# A minibinder for the protein-export protein SecB

Target sequence: MAADAPNAVPTNAPQADARQVALQKFYVKDASVEVPLAPQIFTRPWQPQVDVNVGTAVQPLGDDQFNLTLTVTVTAKLGEDIAFLVEVQQAGIFVARGFTNENERAAILAGYCPSLLFPFAREAVSDFVQKAGFPQLLLQPINFEALFLEHVNRQRAAAAGQAGADANVNVQVSH

Starting binder: MRRKTFEEILEEMRKGGKKIKDQFKSLITLPNGEIKEAEVAFADDDDDDDVIFYMFINIKLNL

Predicted complex (target, then binder):
Amino acid sequence: MAADAPNAVPTNAPQADARQVALQKFYVKDASVEVPLAPQIFTRPWQPQVDVNVGTAVQPLGDDQFNLTLTVTVTAKLGEDIAFLVEVQQAGIFVARGFTNENERAAILAGYCPSLLFPFAREAVSDFVQKAGFPQLLLQPINFEALFLEHVNRQRAAAAGQAGADANVNVQVSH
Amino acid sequence: MRRKTFEEILEEMRKGGKKIKDQFKSLITLPNGEIKEAEVAFADDDDDDDVIFYMFINIKLNL
């Protein structure tokens, strides 16, 4: 049989020869500082419980441009009393161009891009905490790429379980 | 400005039509060697391209 081997099969080779990732602009979209129990809270020993929430949202802008908003919210408590609440929305506009693999672009936008913005957000948080009258608080780095990779691996494991079920459906095939 | 727990954030997203695609706990190692648990969630908006995806991370610290 001939194969007709033809290469009628066209080559769908990837066209990712000019990948570009660049931060075009960054800005603080919103920021707030609250010290609801000032001034009495300053008489208390500083042994806080700190809750840190970090959120990212990625919005396409067209022309391979994306706005990433990184929201960092820090709440410090002494016992049940709130010492401070600080929130910073650090945003950046990125170009992410030339990717032919959707997973690769997602990793850039979900992992690499937030890790570029996070130092600016943590500096702003540290600045506001200091301005609020509390000891310096420097947030530790977060490995956004590792968390995204963990998510991807979890999704692959779920898909492999589903593919195994599909292969079992193929059992009708032996027929 | 209001403060939201991690679960409140997730619930607001569901009410806003976002779908939680994954939710898990991960261990992170701080520079001082201490290991902390982070709660992580990923979400998207199936038919709305205003936002490609959301990622949320919560970490609790004692200082």

Every structure and every effect on binding described here is computed by a model rather than measured.

## The target's helix and edge strand

Step 1 changes the binder's F to N at position 24 and Y to Q at position 54. F24 lies against E150, H151 and R154 on a target helix, while Y54 rests on the target's strand at A57. Predicted binding is weaker, so the starting design remains the reference. Q54 still reaches A57, but N24 keeps only R154, suggesting that a small amide covers this helix less well than a ring.

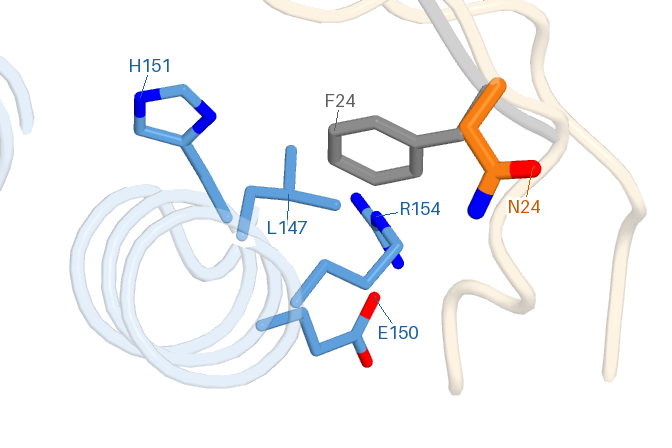
F to N at position 24, with the old side chain gray, the new one orange, and target L147, E150, H151 and R154 blue. These views use one predicted model apiece and draw its polar contacts as dashes; a bond that most other predictions lack is treated as absent in the text.

Step 2 makes F to N at position 6 and M to E at position 55. F6 grazes target N53; M55 pairs its backbone with target T56 and leans on F144. The variant ranks lower. E55 keeps the pairing and lies against T56 but loses F144, plausibly because a carboxylate is a poor partner for that nonpolar ring.

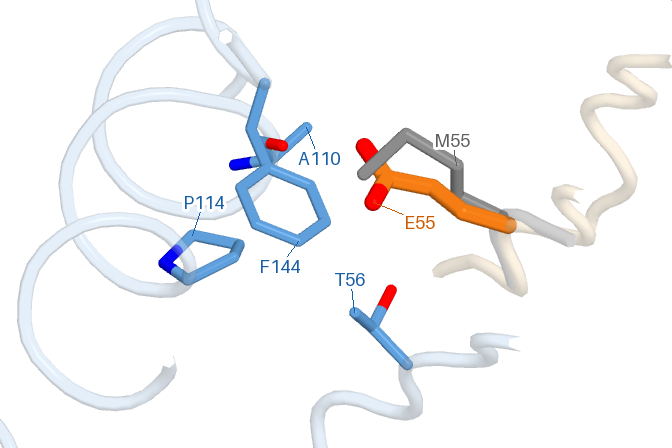
M to E at position 55, beside target T56, A110, P114 and F144.

In step 3 the edits are K to M at position 4 and D to N at position 22. K4 brushes target N53, whereas D22 hydrogen-bonds to target H151 and forms a salt bridge with R154. Predicted binding is about the same, and the reference stands. N22 still touches both residues and adds a hydrogen bond to the H151 backbone, which may offset the lost salt bridge.

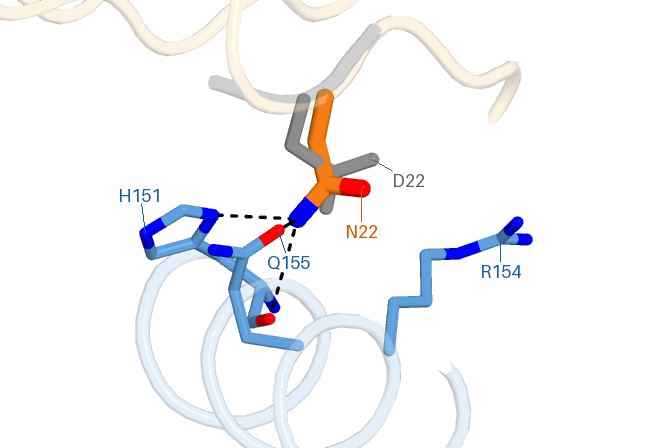
D to N at position 22, with target H151, R154 and Q155.

Step 4 combines P to N at position 31 with I to H at position 57. P31, in a loop, touches target P141. I57 pairs with the backbone of target V54 and nestles against F144 and L147. The edits are expected to reduce affinity. The binder shifts, with N31 hydrogen-bonding to target Q140 and H57 trading the isoleucine's contacts for a hydrogen bond to target N53. A polar ring probably fits poorly against the hydrophobic patch.

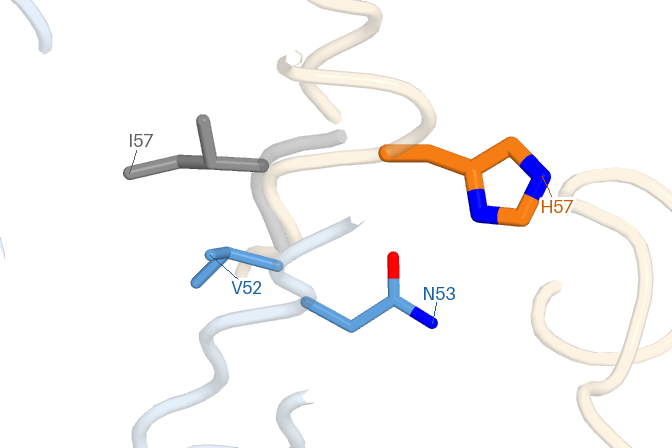
I to H at position 57 near target V52 and N53, with the old binder superposed on the new pose.

## The pairing strand and its neighbours

Step 5 brings M to N at position 1 and I to P at position 52. M1 hardly meets the target. I52, in the loop before the binder's pairing strand, shares a backbone hydrogen bond with target V58 and contacts P60 and F66. This design is predicted to bind more tightly and becomes the reference. N1 has no lasting contact and P52 only skims V58, but binder D50 gains a salt bridge to target R105. Proline may shape the loop to favor that bridge, though the two edits cannot be separated.

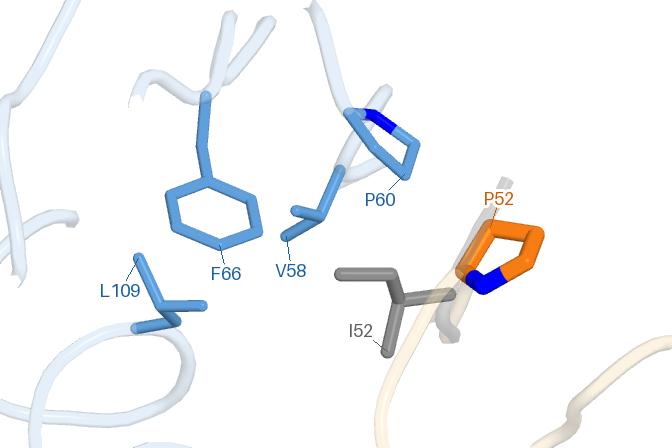
I to P at position 52, among target V58, P60, F66 and L109.

Step 6 tries M to L at position 55 and I to L at position 57. In the reference, M55 touches target A110 and F144, and I57 touches F144 and L147. Predicted binding is much weaker, and the model cannot place the binder reliably. Since leucine is also hydrophobic, side-chain shape seems to matter at one or both positions.

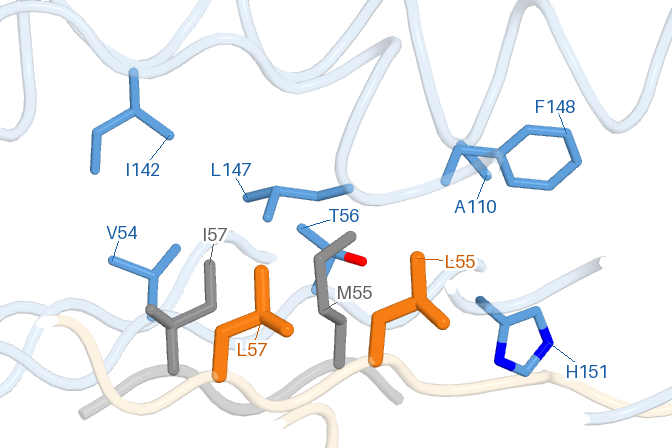
M to L at position 55 and I to L at position 57, with target V54, T56, A110 and L147.

Step 7 pairs F to T at position 42 with M to T at position 55. F42, on the binder's second strand, sits against target F148 and H151, and M55 against A110 and F144. By the model, the variant is far less likely to bind. No dependable pose emerges; threonine may be too short and polar to replace either side chain.

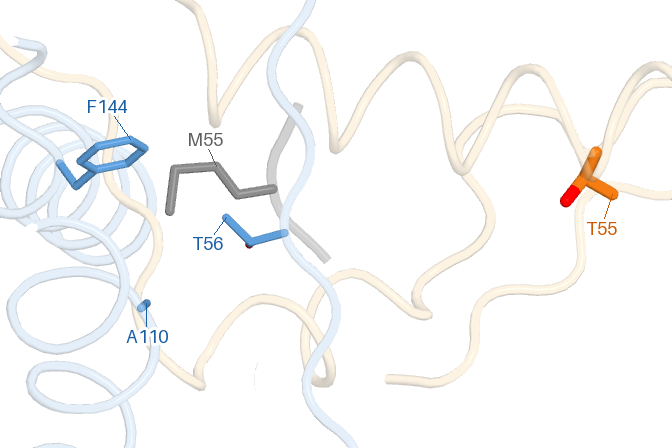
M to T at position 55, overlaid on the reference pose with target T56, A110 and F144.

Step 8 makes F to N at position 6, which grazes target N53, and Y to N at position 54, which rests on target A57. It ranks far lower, with no settled placement. Asparagine favors strands less than tyrosine does, so the pairing strand may suffer, although losing F6 could also loosen the binder's own fold.

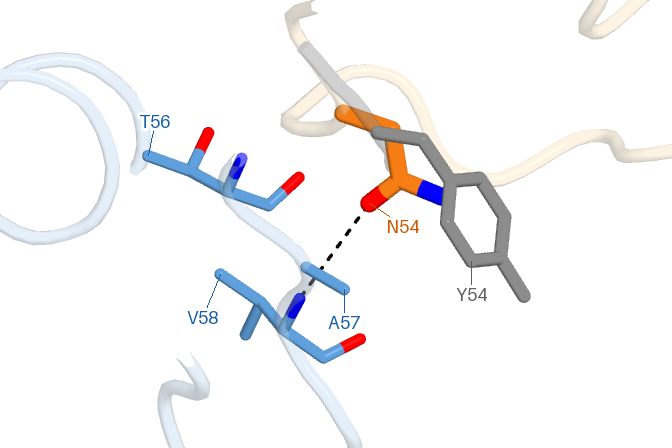
Y to N at position 54, alongside target T56, A57 and V58.

Step 9 edits the binder's first strand, with S to P at position 26 and L to A at position 30. S26 hydrogen-bonds to target E150, and L30 contacts target Q140. The pair is expected to reduce affinity sharply, and the pose becomes uncertain. Proline lacks both the hydroxyl and a backbone NH, so it could disrupt the strand, while alanine offers less surface than leucine.

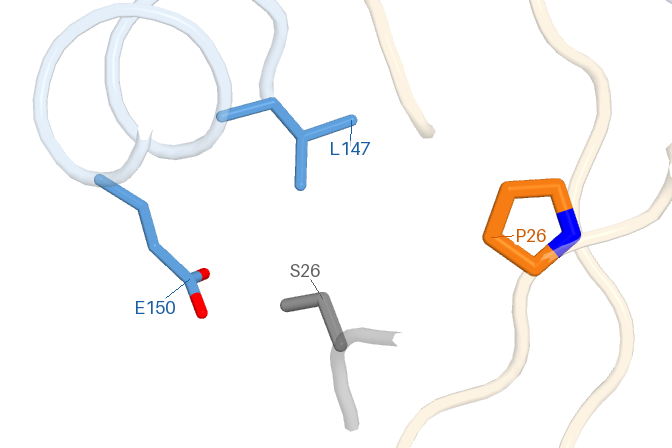
S to P at position 26, overlaid on the reference pose with target L147 and E150.

Step 10 introduces R to W at position 3 and F to E at position 24. R3 touches target T73 and L85, hydrogen-bonds to S32 and forms a salt bridge with E87; F24 covers target E150, H151 and R154. The variant is predicted to bind much more weakly. W3 moves to target T75, K77 and I82, and E24 holds only R154, now with a salt bridge. As in step 1, reduced coverage of the helix is a plausible cause, though the arginine's lost bonds may contribute.

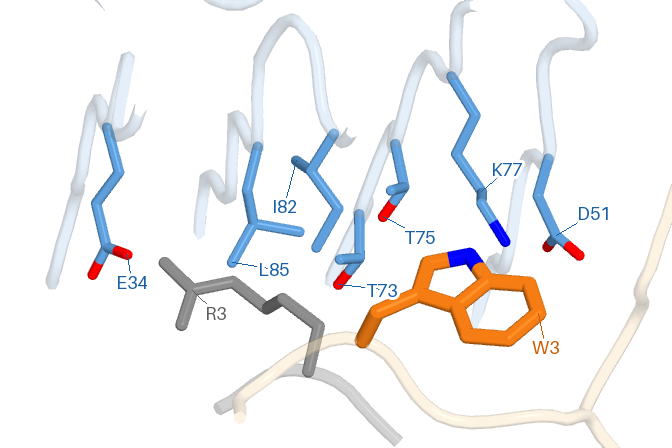
R to W at position 3, with target T73, T75, K77, I82 and L85.

In step 11 the edits are adjacent: Y to E at position 54 and M to H at position 55. The old side chains meet target A57 on one face of the strand and A110 and F144 on the other. The design ranks far lower and has no trustworthy pose. Making both faces more polar may destabilize the pairing.

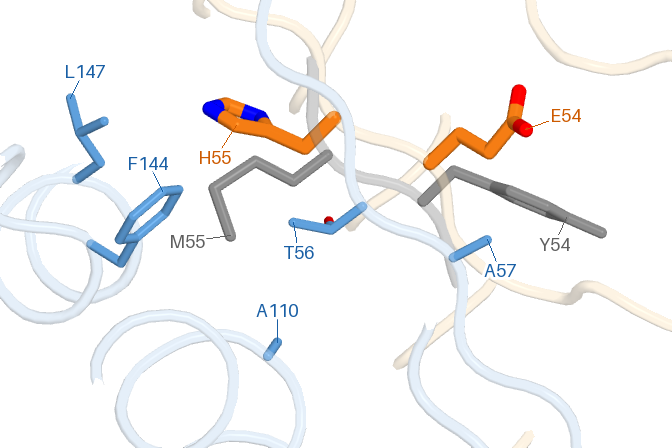
Y to E at position 54 and M to H at position 55, near target T56, A57, A110 and F144.

Step 12 takes P to S at position 31, beside target P141, and M to P at position 55, whose backbone pairs with target T56. Predicted binding is far weaker, and the binder finds no clear position. The likelier culprit is P55, which has no backbone NH to donate across the sheet.

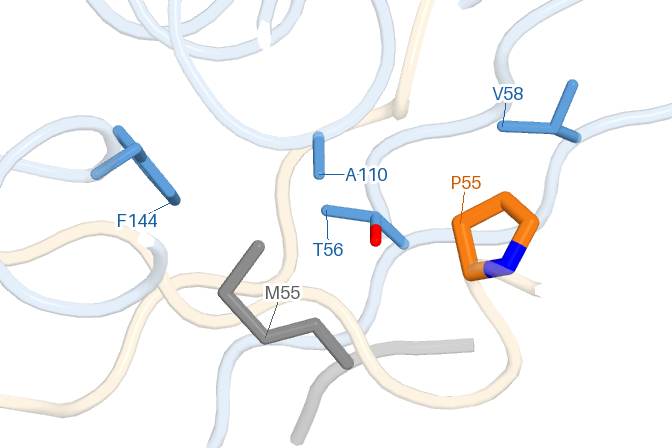
M to P at position 55, overlaid on the reference pose with target T56, V58, A110 and F144.

Step 13 repeats M to P at position 55, opposite target T56, now with F to Y at position 42, whose ring contacts target F148 and H151. This variant too is much less likely to bind, by the model, and its placement is unresolved. The shared proline could account for both results, so little can be inferred about the tyrosine.

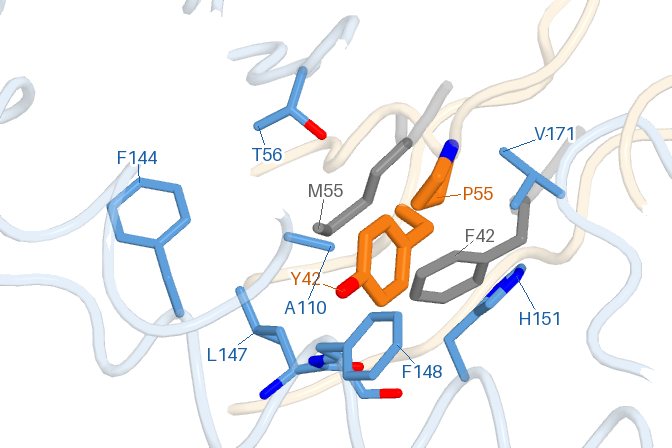
M to P at position 55 and F to Y at position 42, with target T56, F144, F148 and H151.

## Toward the binder's C terminus

Step 14 changes F to L at position 42 and L to V at position 61. F42 meets target F148 and H151, and L61 pairs with the backbone of target V50. The design is predicted to bind more weakly. Both new residues keep those contacts, so the cause is not evident locally. Elsewhere, binder M55 exchanges target A110 for F148 and binder D50 loses its salt bridge, hinting at a subtle change in fit.

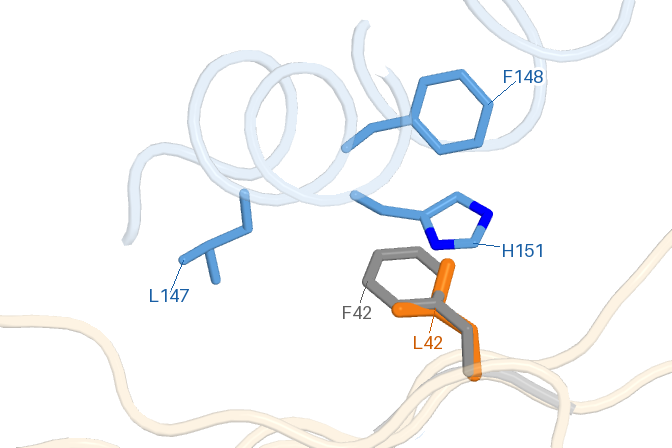
F to L at position 42, against target L147, F148 and H151.

Step 15 makes Y to V at position 54 and L to T at position 63. Y54 rests on target A57, while L63 bonds to the backbone of target P48 and lies against P48 and V50. A large reduction in affinity is expected. V54 only brushes target T56 and A57, and T63 makes no stable contact. Smaller side chains apparently loosen both ends of the pairing segment.

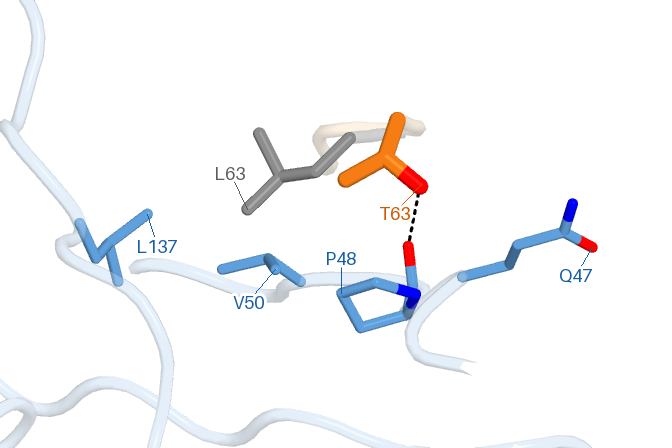
L to T at position 63, with target Q47, P48, V50 and L137.

Step 16 combines Q to H at position 23, in glancing contact with target R154, and I to A at position 59, which pairs with target V52 and touches I142. It ranks lower. H23 remains peripheral, and A59 keeps the backbone bond but falls short of I142. That lost hydrophobic contact is a likely cause, although binder D50 also loses its salt bridge.

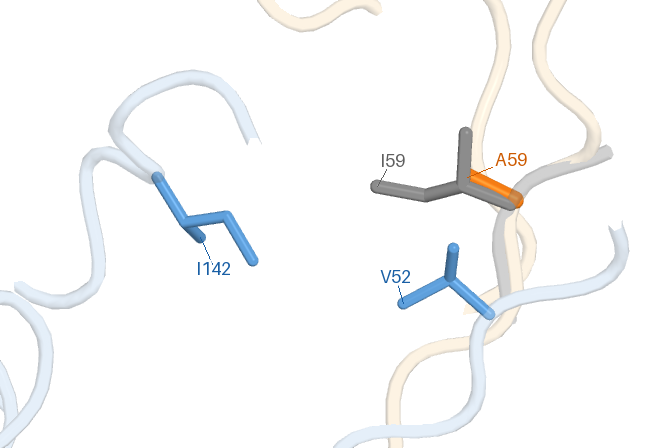
I to A at position 59, beside target V52 and I142.

## The loops and faces of the shared sheet

Step 17 tries P to S at position 31 with F to Q at position 56. P31 touches target P141, and F56 lies over target G55. Predicted binding is stronger, and both edits enter the reference. S31 hydrogen-bonds to target Q140, and Q56 to the backbone of target V54. These sites seem to suit polar groups that find a partner, though neither edit is tested alone. The result also supports blaming P55 in step 12.

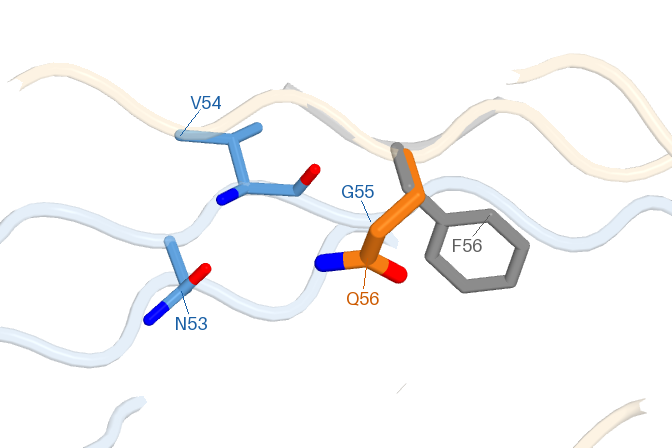
F to Q at position 56, with target N53, V54 and G55.

Step 18 makes L to N at position 30 and F to H at position 42. L30 contacts target Q140, and F42 now spans target L147, F148 and H151. The variant is predicted to bind far more weakly, with no reliable pose to inspect. Both edits make hydrophobic side chains polar, which could harm the interface or the binder's own sheet.

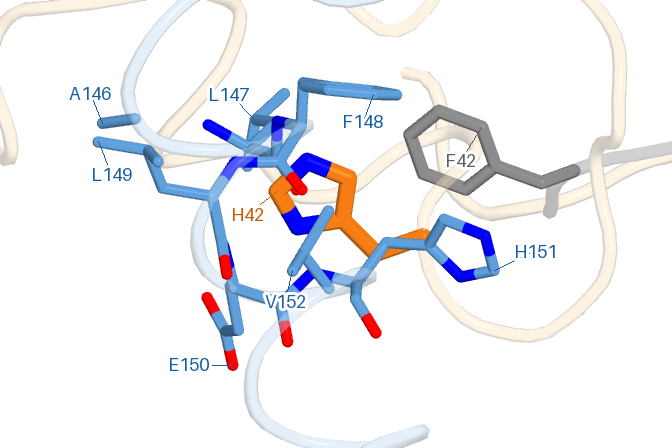
F to H at position 42, overlaid on the reference pose with target L147, F148 and H151.

Step 19 brings R to Y at position 3 and F to E at position 53. R3 now lies on target T75 and I82, close to the like charge of K77; F53 touches target V58 and bonds to its backbone. The edits are expected to enhance affinity, and both are kept. Y3 retains T75 and hydrogen-bonds to target D51, while E53 hydrogen-bonds to target H151. Binder V51 gains target P60, and binder P52 settles onto target V58 and L109. Relief of charge repulsion, new hydrogen bonds and a reseated loop may all contribute.

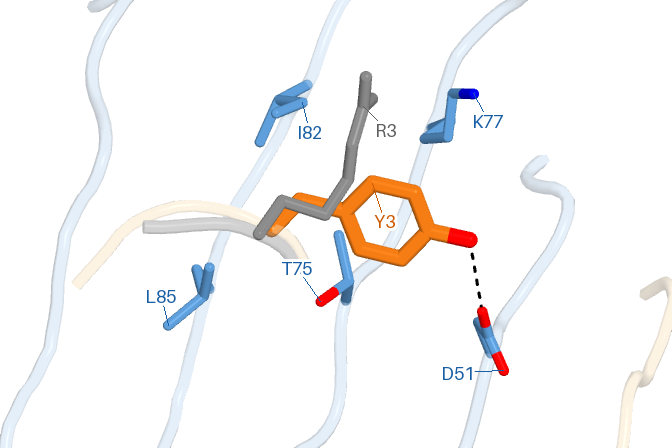
R to Y at position 3, with target D51, T75, K77, I82 and L85.

## The whole interface

The best design carries the edits of steps 5, 17 and 19, giving N1, Y3, S31, P52, E53 and Q56. It is predicted to bind much more tightly than the starting design.

Final binder: NRYKTFEEILEEMRKGGKKIKDQFKSLITLSNGEIKEAEVAFADDDDDDDVPEYMQINIKLNL

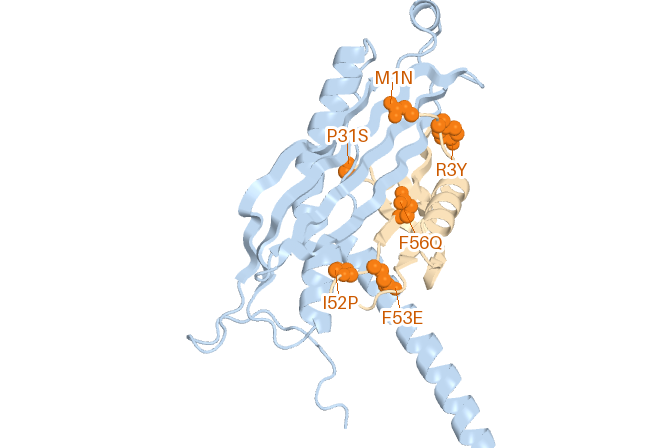
The final complex, with the target pale blue, the binder pale orange and side chains that differ from the start as orange spheres.

The predictions favor a binder that extends SecB's sheet, with the backbones of binder positions 55, 57, 59, 61 and 63 bonding to target T56, V54, V52, V50 and P48. Because edits always come in pairs, preferences at single positions are inferences. Along this segment, the model prefers tyrosine at 54, methionine at 55, isoleucines at 57 and 59 facing target F144, L147 and I142, and leucine at 63. Against the target's helix it favors phenylalanines at binder positions 24 and 42, while aspartate and asparagine appear to serve equally at 22.

Around that core, the favored design has hydrogen-bonding side chains at binder positions 3, 26, 31, 53 and 56, leucine at 30, and a loop with proline at 52 whose D50 reaches target R105. The predictions argue against proline within the strands, against smaller or polar replacements for the core's hydrophobic side chains, and possibly against positive charge beside target K77. Even swaps between similar hydrophobic residues in the core rank lower, so shape appears to matter as well as hydrophobicity.